User: A lone histidine sits among the largely aliphatic and charged residues of this site on bacterial enoyl-CoA hydratase. What suits a minibinder here?

Target: MPAAKLGLGYGYGGVQQLVGLVGSAWASEILFSARRLSHDEALAIGLVNRVVPVADLEATVKELAGTIAANAPLTVTACKAAIREARKDPAQRDLERVSRLVEACFRSEDYKEGQAAFMAKRPARFQGR

Starting binder: DDDDKDDVAIVVGPYGIGPAPKPDNLPEEQQKALEKKLLEEVLKVLDDDDDDEDDEEDLMEELSMIRNILFGSN

Backbone model:
């Protein structure tokens, strides 16, 4: 429900998430006007990543998940944690956890494999360790 | 004709990958089955031990916000 049309207040957490996704200028327009965005607008401002026909949805998601699965799991985990913390207010961020996850990547067998595969111009074979 | 105009947005975030379809693009039962199947595929890739219980909830909150912006203004 569009809060501005109903006289409702948005919680700060939702506003914070929106500002993080699209920046304050677009968040302001979206929240103040309470208007719908088209798929084209949503794509252009970074609210969504892709727009596909419904028939292609399952294949598109599976392909993207497969692409992610082919990358180094410890790196994906560290990125996920860092992005999750970046969406929080600074005082609530657990940056020590993020640092531990990043350090685990540099100590990993996968980091050695990634460097070796890059130098050899072959696909890397990651094991999550 | 619905076949030519039935687009769905896909969102990628730290909590997962999820569709933001129009509410009437698919019959509700088919949409729920597809969302469950896709969530299972994504959890295999993004699962970790520290925050597993919150990822599904956070994904659903993010998708709900995005659906409201795309479809809930009228």

Model: All structures and binding effects here are computed rather than measured. Each mutant is compared with the template, the best design so far. Substitutions are always in the binder, and the residues they touch are the target's.

User: Binder Asn25, in a loop, rests against target Val54. Does N25Y strengthen binding?

Model: No, predicted binding about matches the template's, so asparagine stays. Tyr25 finds no lasting partner, suggesting that this loop contact matters little.

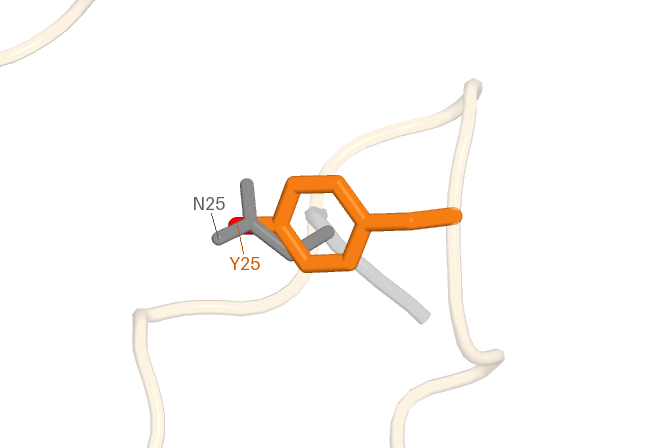
N25Y, with the old side chain in gray overlaid on the new pose in orange; target residues, otherwise blue, are too distant to appear. Only one of the repeated predictions is pictured each time, with dashes for its possible hydrogen bonds; only those that persist from model to model count as bonds in the text.

User: In the third helix, Met65 touches Leu18, while Phe71 grazes Arg36 and His39. Does M65L+F71Y bind less or more avidly?

Model: Far more avidly, by prediction, and it becomes the template. Leu65 contacts Gln17 and Leu18, while Tyr71 hydrogen-bonds to His39 and, through its backbone, Arg36. Binder Asp3 also engages target Ser38 and His39. Branched packing and the added hydroxyl may both help.

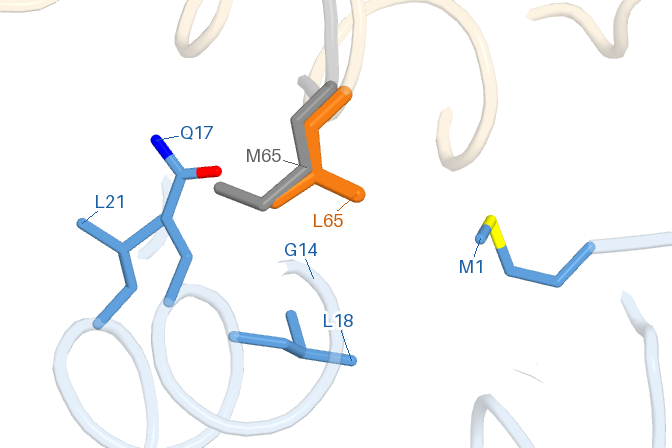
M65L beside target Gln17, Leu18 and Leu21.

User: Asp6 bonds to Val54's backbone, Ala9 touches Val48, Leu34 meets Leu57, and Asn68 brushes Met1. How does D6E+A9I+L34F+N68F affect complex formation?

Model: It is predicted to be strongly disfavoured. No reliable pose emerges, so crowding by the larger side chains is only a guess.

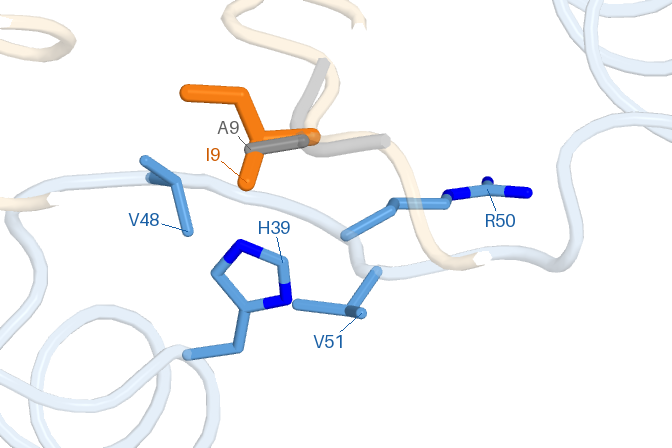
A9I near target His39, Val48 and Val51.

User: Strand residue Asp7 lies against Val51 and Val52, Leu65 against Gln17 and Leu18; Val42 and Leu59 lack steady partners. Is D7Y+V42A+L59M+L65M a poorer binder?

Model: Yes, it is modelled as poorer. Tyr7 adds Pro53, but Met65 loses Gln17 and binder Asp3 disengages. Those losses may contribute, as might altered packing within the binder.

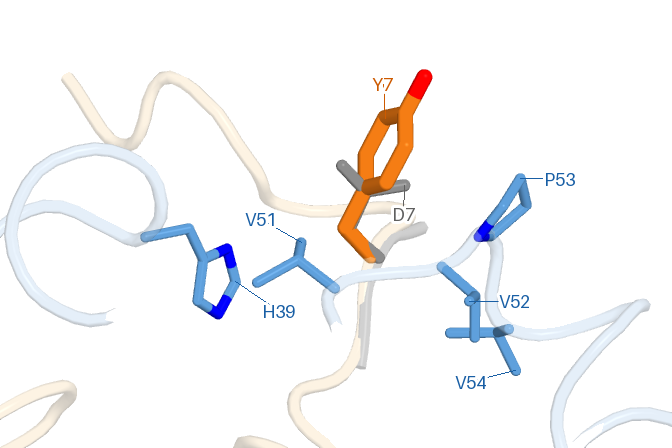
D7Y beside target Val51, Val52 and Pro53.

User: Asp3 engages Ser38 and His39, Val45 has no steady partner, Leu65 touches Gln17 and Leu18, and Asn68 grazes Met1. Does D3E+V45M+L65M+N68D strengthen binding?

Model: No, predicted binding weakens sharply. Met45 reaches Ile68 and Asp68 bonds to Met1's backbone, but Glu3 lets go and Met65 again loses Gln17. The gains apparently fail to compensate.

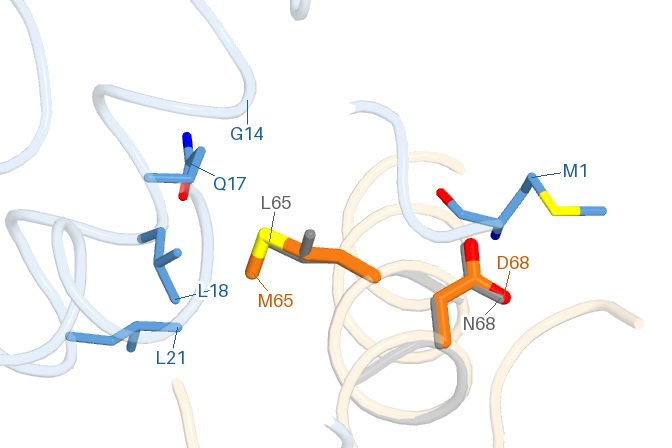
L65M+N68D near target Met1, Gln17 and Leu18.

User: Ile10 pairs with the backbone of Asn49 and Arg50 and nestles among Val52, Leu57, Thr60 and Val61. Lys37 and Glu53 form salt bridges with Glu58 and Arg84, respectively, and Ile66 touches Leu47. Does I10T+K37G+E53Q+I66L bind less or more avidly?

Model: Far less avidly, in the prediction, with no dependable pose. Putting polar threonine in a hydrophobic patch and removing salt bridges could both hurt.

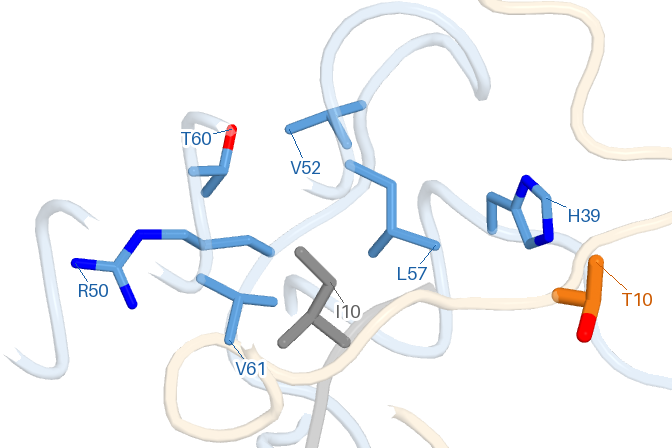
I10T laid onto the earlier pose, near target Val52, Leu57 and Val61.

User: Asp6 bonds to Val54, Asp7 touches Val51 and Val52, Ala9 meets Val48, and Asp58 pairs with Arg84. What does D6K+D7Y+A9P+D58M do to complex formation?

Model: It is predicted to be favoured, making this the template. Lys6 keeps the backbone bond, Tyr7 adds Pro53, and Pro9 adds His39. Met58 gives up the salt bridge and only skims Gln17, while binder Asp3 loses its hold. Broader ring packing along the strand plausibly outweighs these losses, though no substitution is isolated.

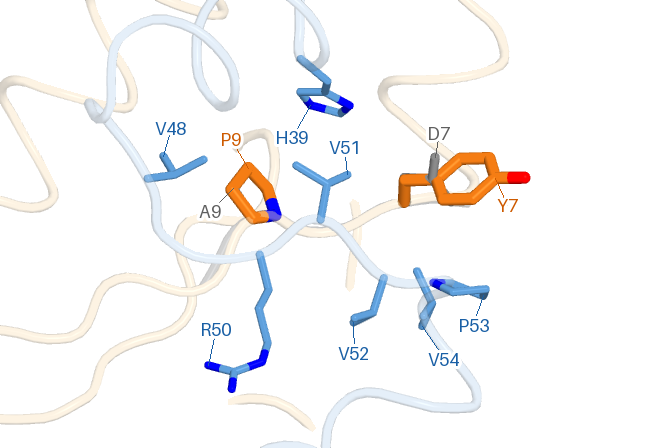
D7Y+A9P beside target His39, Val48, Val51 and Pro53.

User: Pro19 rests on Leu57, Asp47 grazes Thr77, Asp50 pairs with Arg97, and Ile66 touches Leu47. Is P19E+D47T+D50E+I66Q a poorer binder?

Model: Yes, it is predicted to be far poorer, and its placement is uncertain. Glutamate at 19 and glutamine at 66 probably make poor partners for the target's leucines.

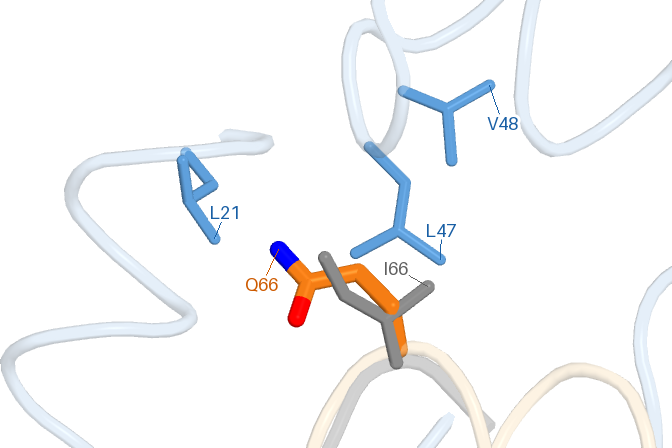
I66Q near target Leu21, Leu47 and Val48.

User: Strand residue Val8 bonds to Val52's backbone and touches Val54 and Leu57; helical Leu70 meets Leu37. Does V8Y+L70D strengthen binding?

Model: No, computed binding weakens greatly, leaving no trustworthy pose. Tyrosine may be too bulky there, and aspartate costly to bury against leucine.

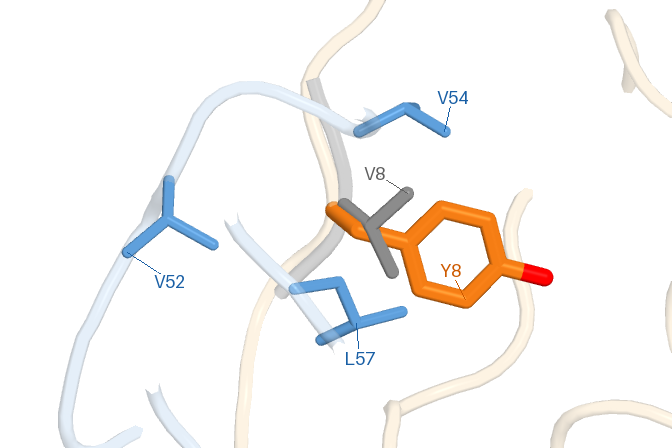
V8Y near target Val52, Val54 and Leu57.

User: Asp3 grazes His39, Tyr7 spans Val51 to Pro53, Leu34 touches Leu57 and Glu58, and Asp48 contacts Thr77 and Arg97. Does D3N+Y7E+L34I+D48Y bind less or more avidly?

Model: About equally, as modelled, so the template stays. Asn3 still grazes His39, Glu7 loses Pro53, Ile34 scarcely reaches Leu57, and Tyr48 disengages. New salt bridges from binder Asp49 and Asp52 to target Arg97 and Arg84 may compensate.

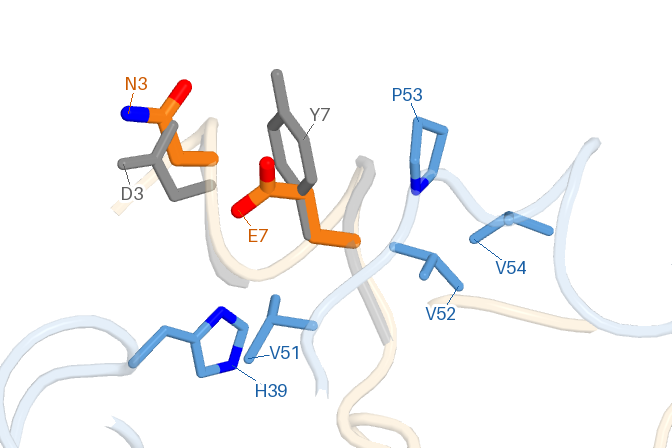
Y7E+D3N near target His39, Val51 and Pro53.

User: Tyr7 covers Val51 to Pro53, Tyr15 leans on Arg84, Leu65 touches Gln17 and Leu18, and Tyr71 bonds to His39. Predict complex formation for Y7D+Y15D+L65M+Y71F.

Model: It is expected to be strongly disfavoured, with no reliable pose to inspect. Undoing three retained substitutions while removing the ring at 15 probably weakens several patches together.

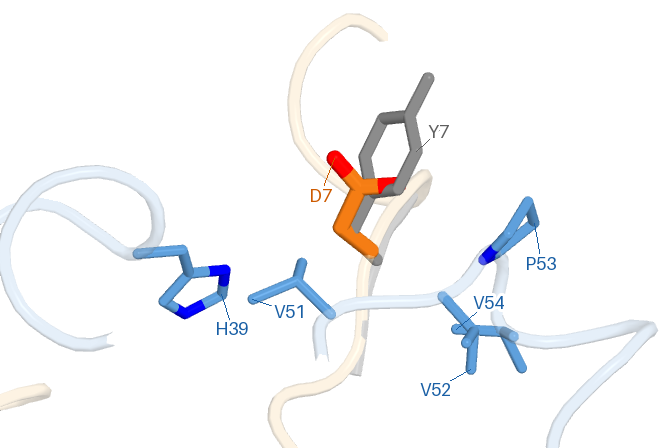
Y7D near target Val51, Val52 and Pro53.

User: Loop residue Pro14 sits against Ile83, Arg84 and Arg87, while Asn25 skims Val54. Is P14G+N25D a poorer binder?

Model: Yes, far poorer by prediction. Gly14 only brushes Lys80, Ile83 and Arg84, and Asp25 has no steady partner. Losing proline's packing surface and rigidity is a plausible cause.

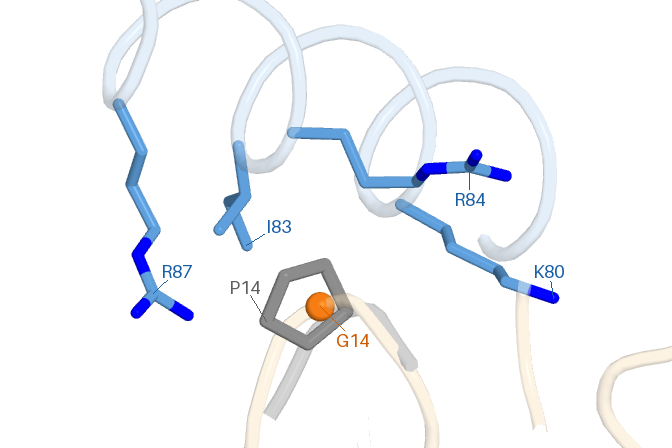
P14G near target Ile83, Arg84 and Arg87.

User: In the third helix, Ile66 touches Leu47 and Asn68 touches Met1. Does I66M+N68T strengthen binding?

Model: No, modelled binding is much weaker. Met66 keeps Leu47 and Thr68 grazes Tyr10, but binder Glu62 and Leu65 lose target Leu21 and Gln17, and binder Asp48 loses its salt bridge. The helix may sit less snugly.

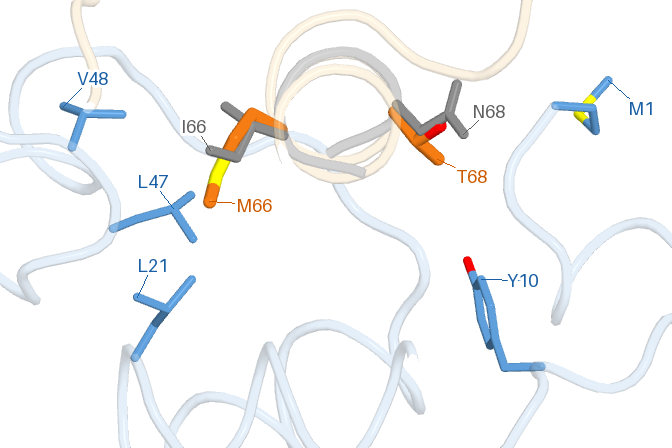
I66M+N68T near target Met1, Tyr10 and Leu47.

User: Val8 touches Val54 and Leu57, Met58 skims Gln17, Leu70 meets Leu37, and Tyr71 bonds to His39. Does V8A+M58F+L70I+Y71L bind less or more avidly?

Model: Far less avidly, by prediction. Ala8 keeps its backbone pairing but loses Val54, Phe58 finds no partner, and Ile70 shifts to His39 and Ala42. Leu71 makes a backbone bond to Arg36 but none to His39. Thinner strand packing and the missing hydroxyl may both matter.

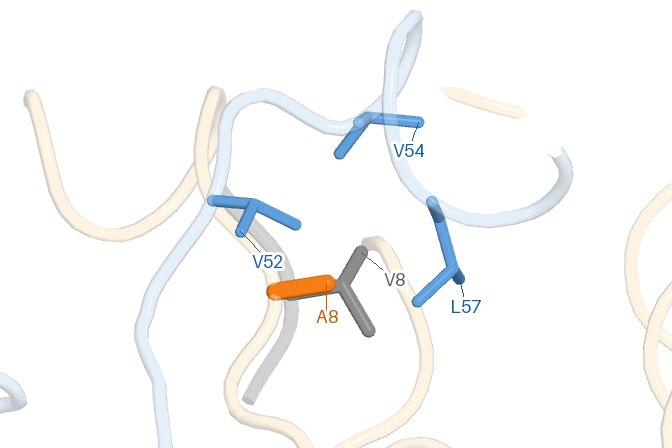
V8A near target Val52, Val54 and Leu57.

User: Asn25 grazes Val54, while loop residue Asp48 touches Thr77 and pairs with Arg97. How does N25D+D48L affect complex formation?

Model: It is predicted to be essentially unaffected, and the template stays. Asp25 sits free, and Leu48 meets Pro73, Val76 and Thr77, perhaps trading charge pairing for packing. Tolerance of N25D here points to P14G as the likelier culprit earlier.

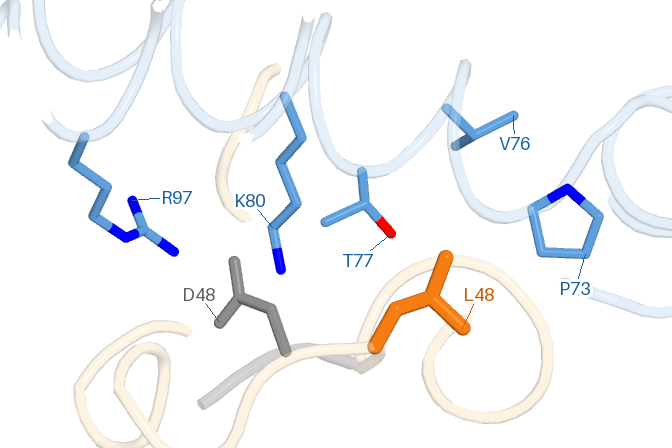
D48L beside target Pro73, Val76 and Thr77.

User: Asp4 brushes His39, and Glu41 in the second helix touches Ala65. Is D4E+E41M a poorer binder?

Model: No, it is computed to be about equivalent, and is not kept. Glu4 still brushes His39 and Met41 rests against Lys62, apparently an even exchange.

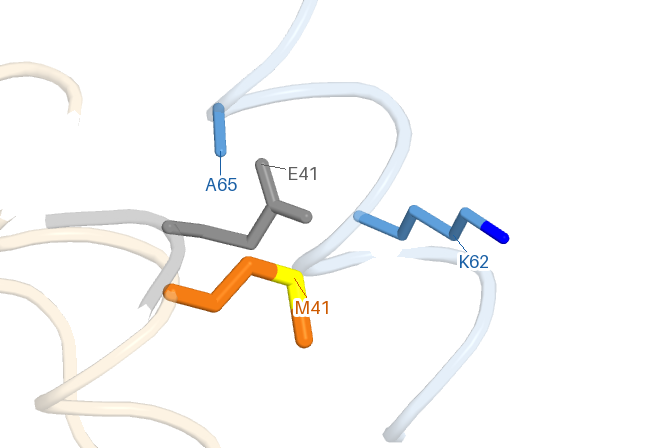
E41M near target Lys62 and Ala65.

User: Loop residue Pro21 has no steady target contact. Does P21I strengthen binding?

Model: Yes, stronger binding is predicted, and this becomes the template. Ile21 also lacks a partner, so direct contact cannot explain it. Binder Ile17 gains target Val61, and binder Leu38 gains target Leu57 and Glu58, so the altered loop may let them settle closer.

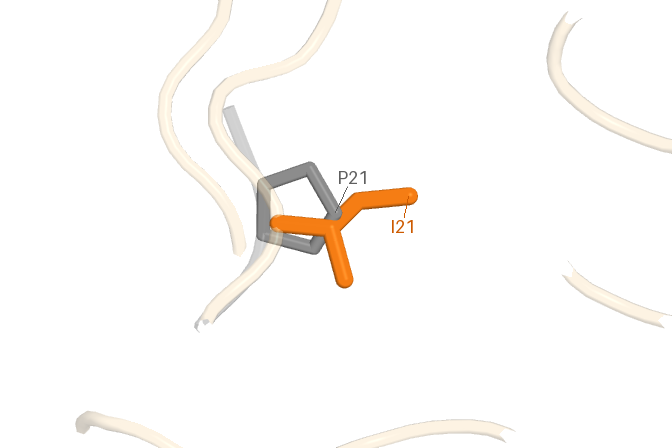
P21I, with no target residue near enough to draw.

User: Which design is best overall, and what does this target want?

Model: The best carries D6K+D7Y+A9P+P21I+D58M+M65L+F71Y. It is predicted to bind far better than the start, with a confidently modelled interface.

Final binder: DDDDKKYVPIVVGPYGIGPAIKPDNLPEEQQKALEKKLLEEVLKVLDDDDDDEDDEEMLMEELSLIRNILYGSN

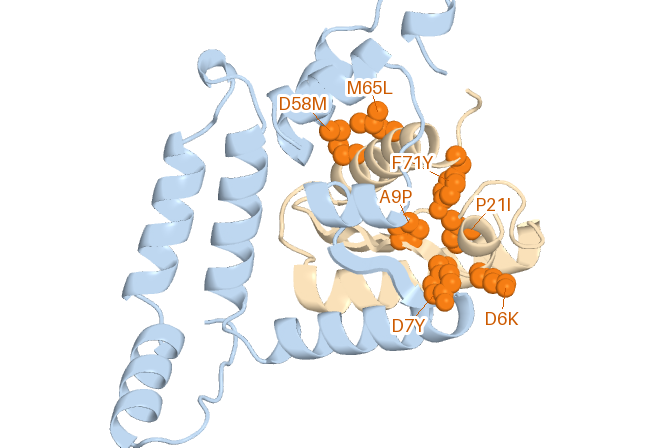
The final complex, with the target pale blue, the binder pale orange and substituted side chains as orange spheres.

The predictions favor a binder strand that pairs with the target backbone between Asn49 and Val54, with branched hydrophobic side chains at binder positions 8 and 10 facing target Leu57. Rings at 7 and 9 fit alongside, though Tyr7 appears replaceable. In the binder's loops, they favor Pro14 against the target helix and isoleucine over proline at 21.

In the third helix, they favor aliphatic Leu65, Ile66, Ile69 and Leu70 against target Leu18, Leu37 and Leu47, with Tyr71 hydrogen-bonding to target His39. Acidic binder residues complement target Lys80, Arg84, Arg87 and Arg97, though some of these salt bridges seem dispensable.

Mostly on the evidence of combined substitutions, the predictions disfavor polar side chains at binder positions 10, 19, 66 and 70, large size changes at 8, glycine at 14, methionine at 65 or 66, and loss of the hydroxyl at 71.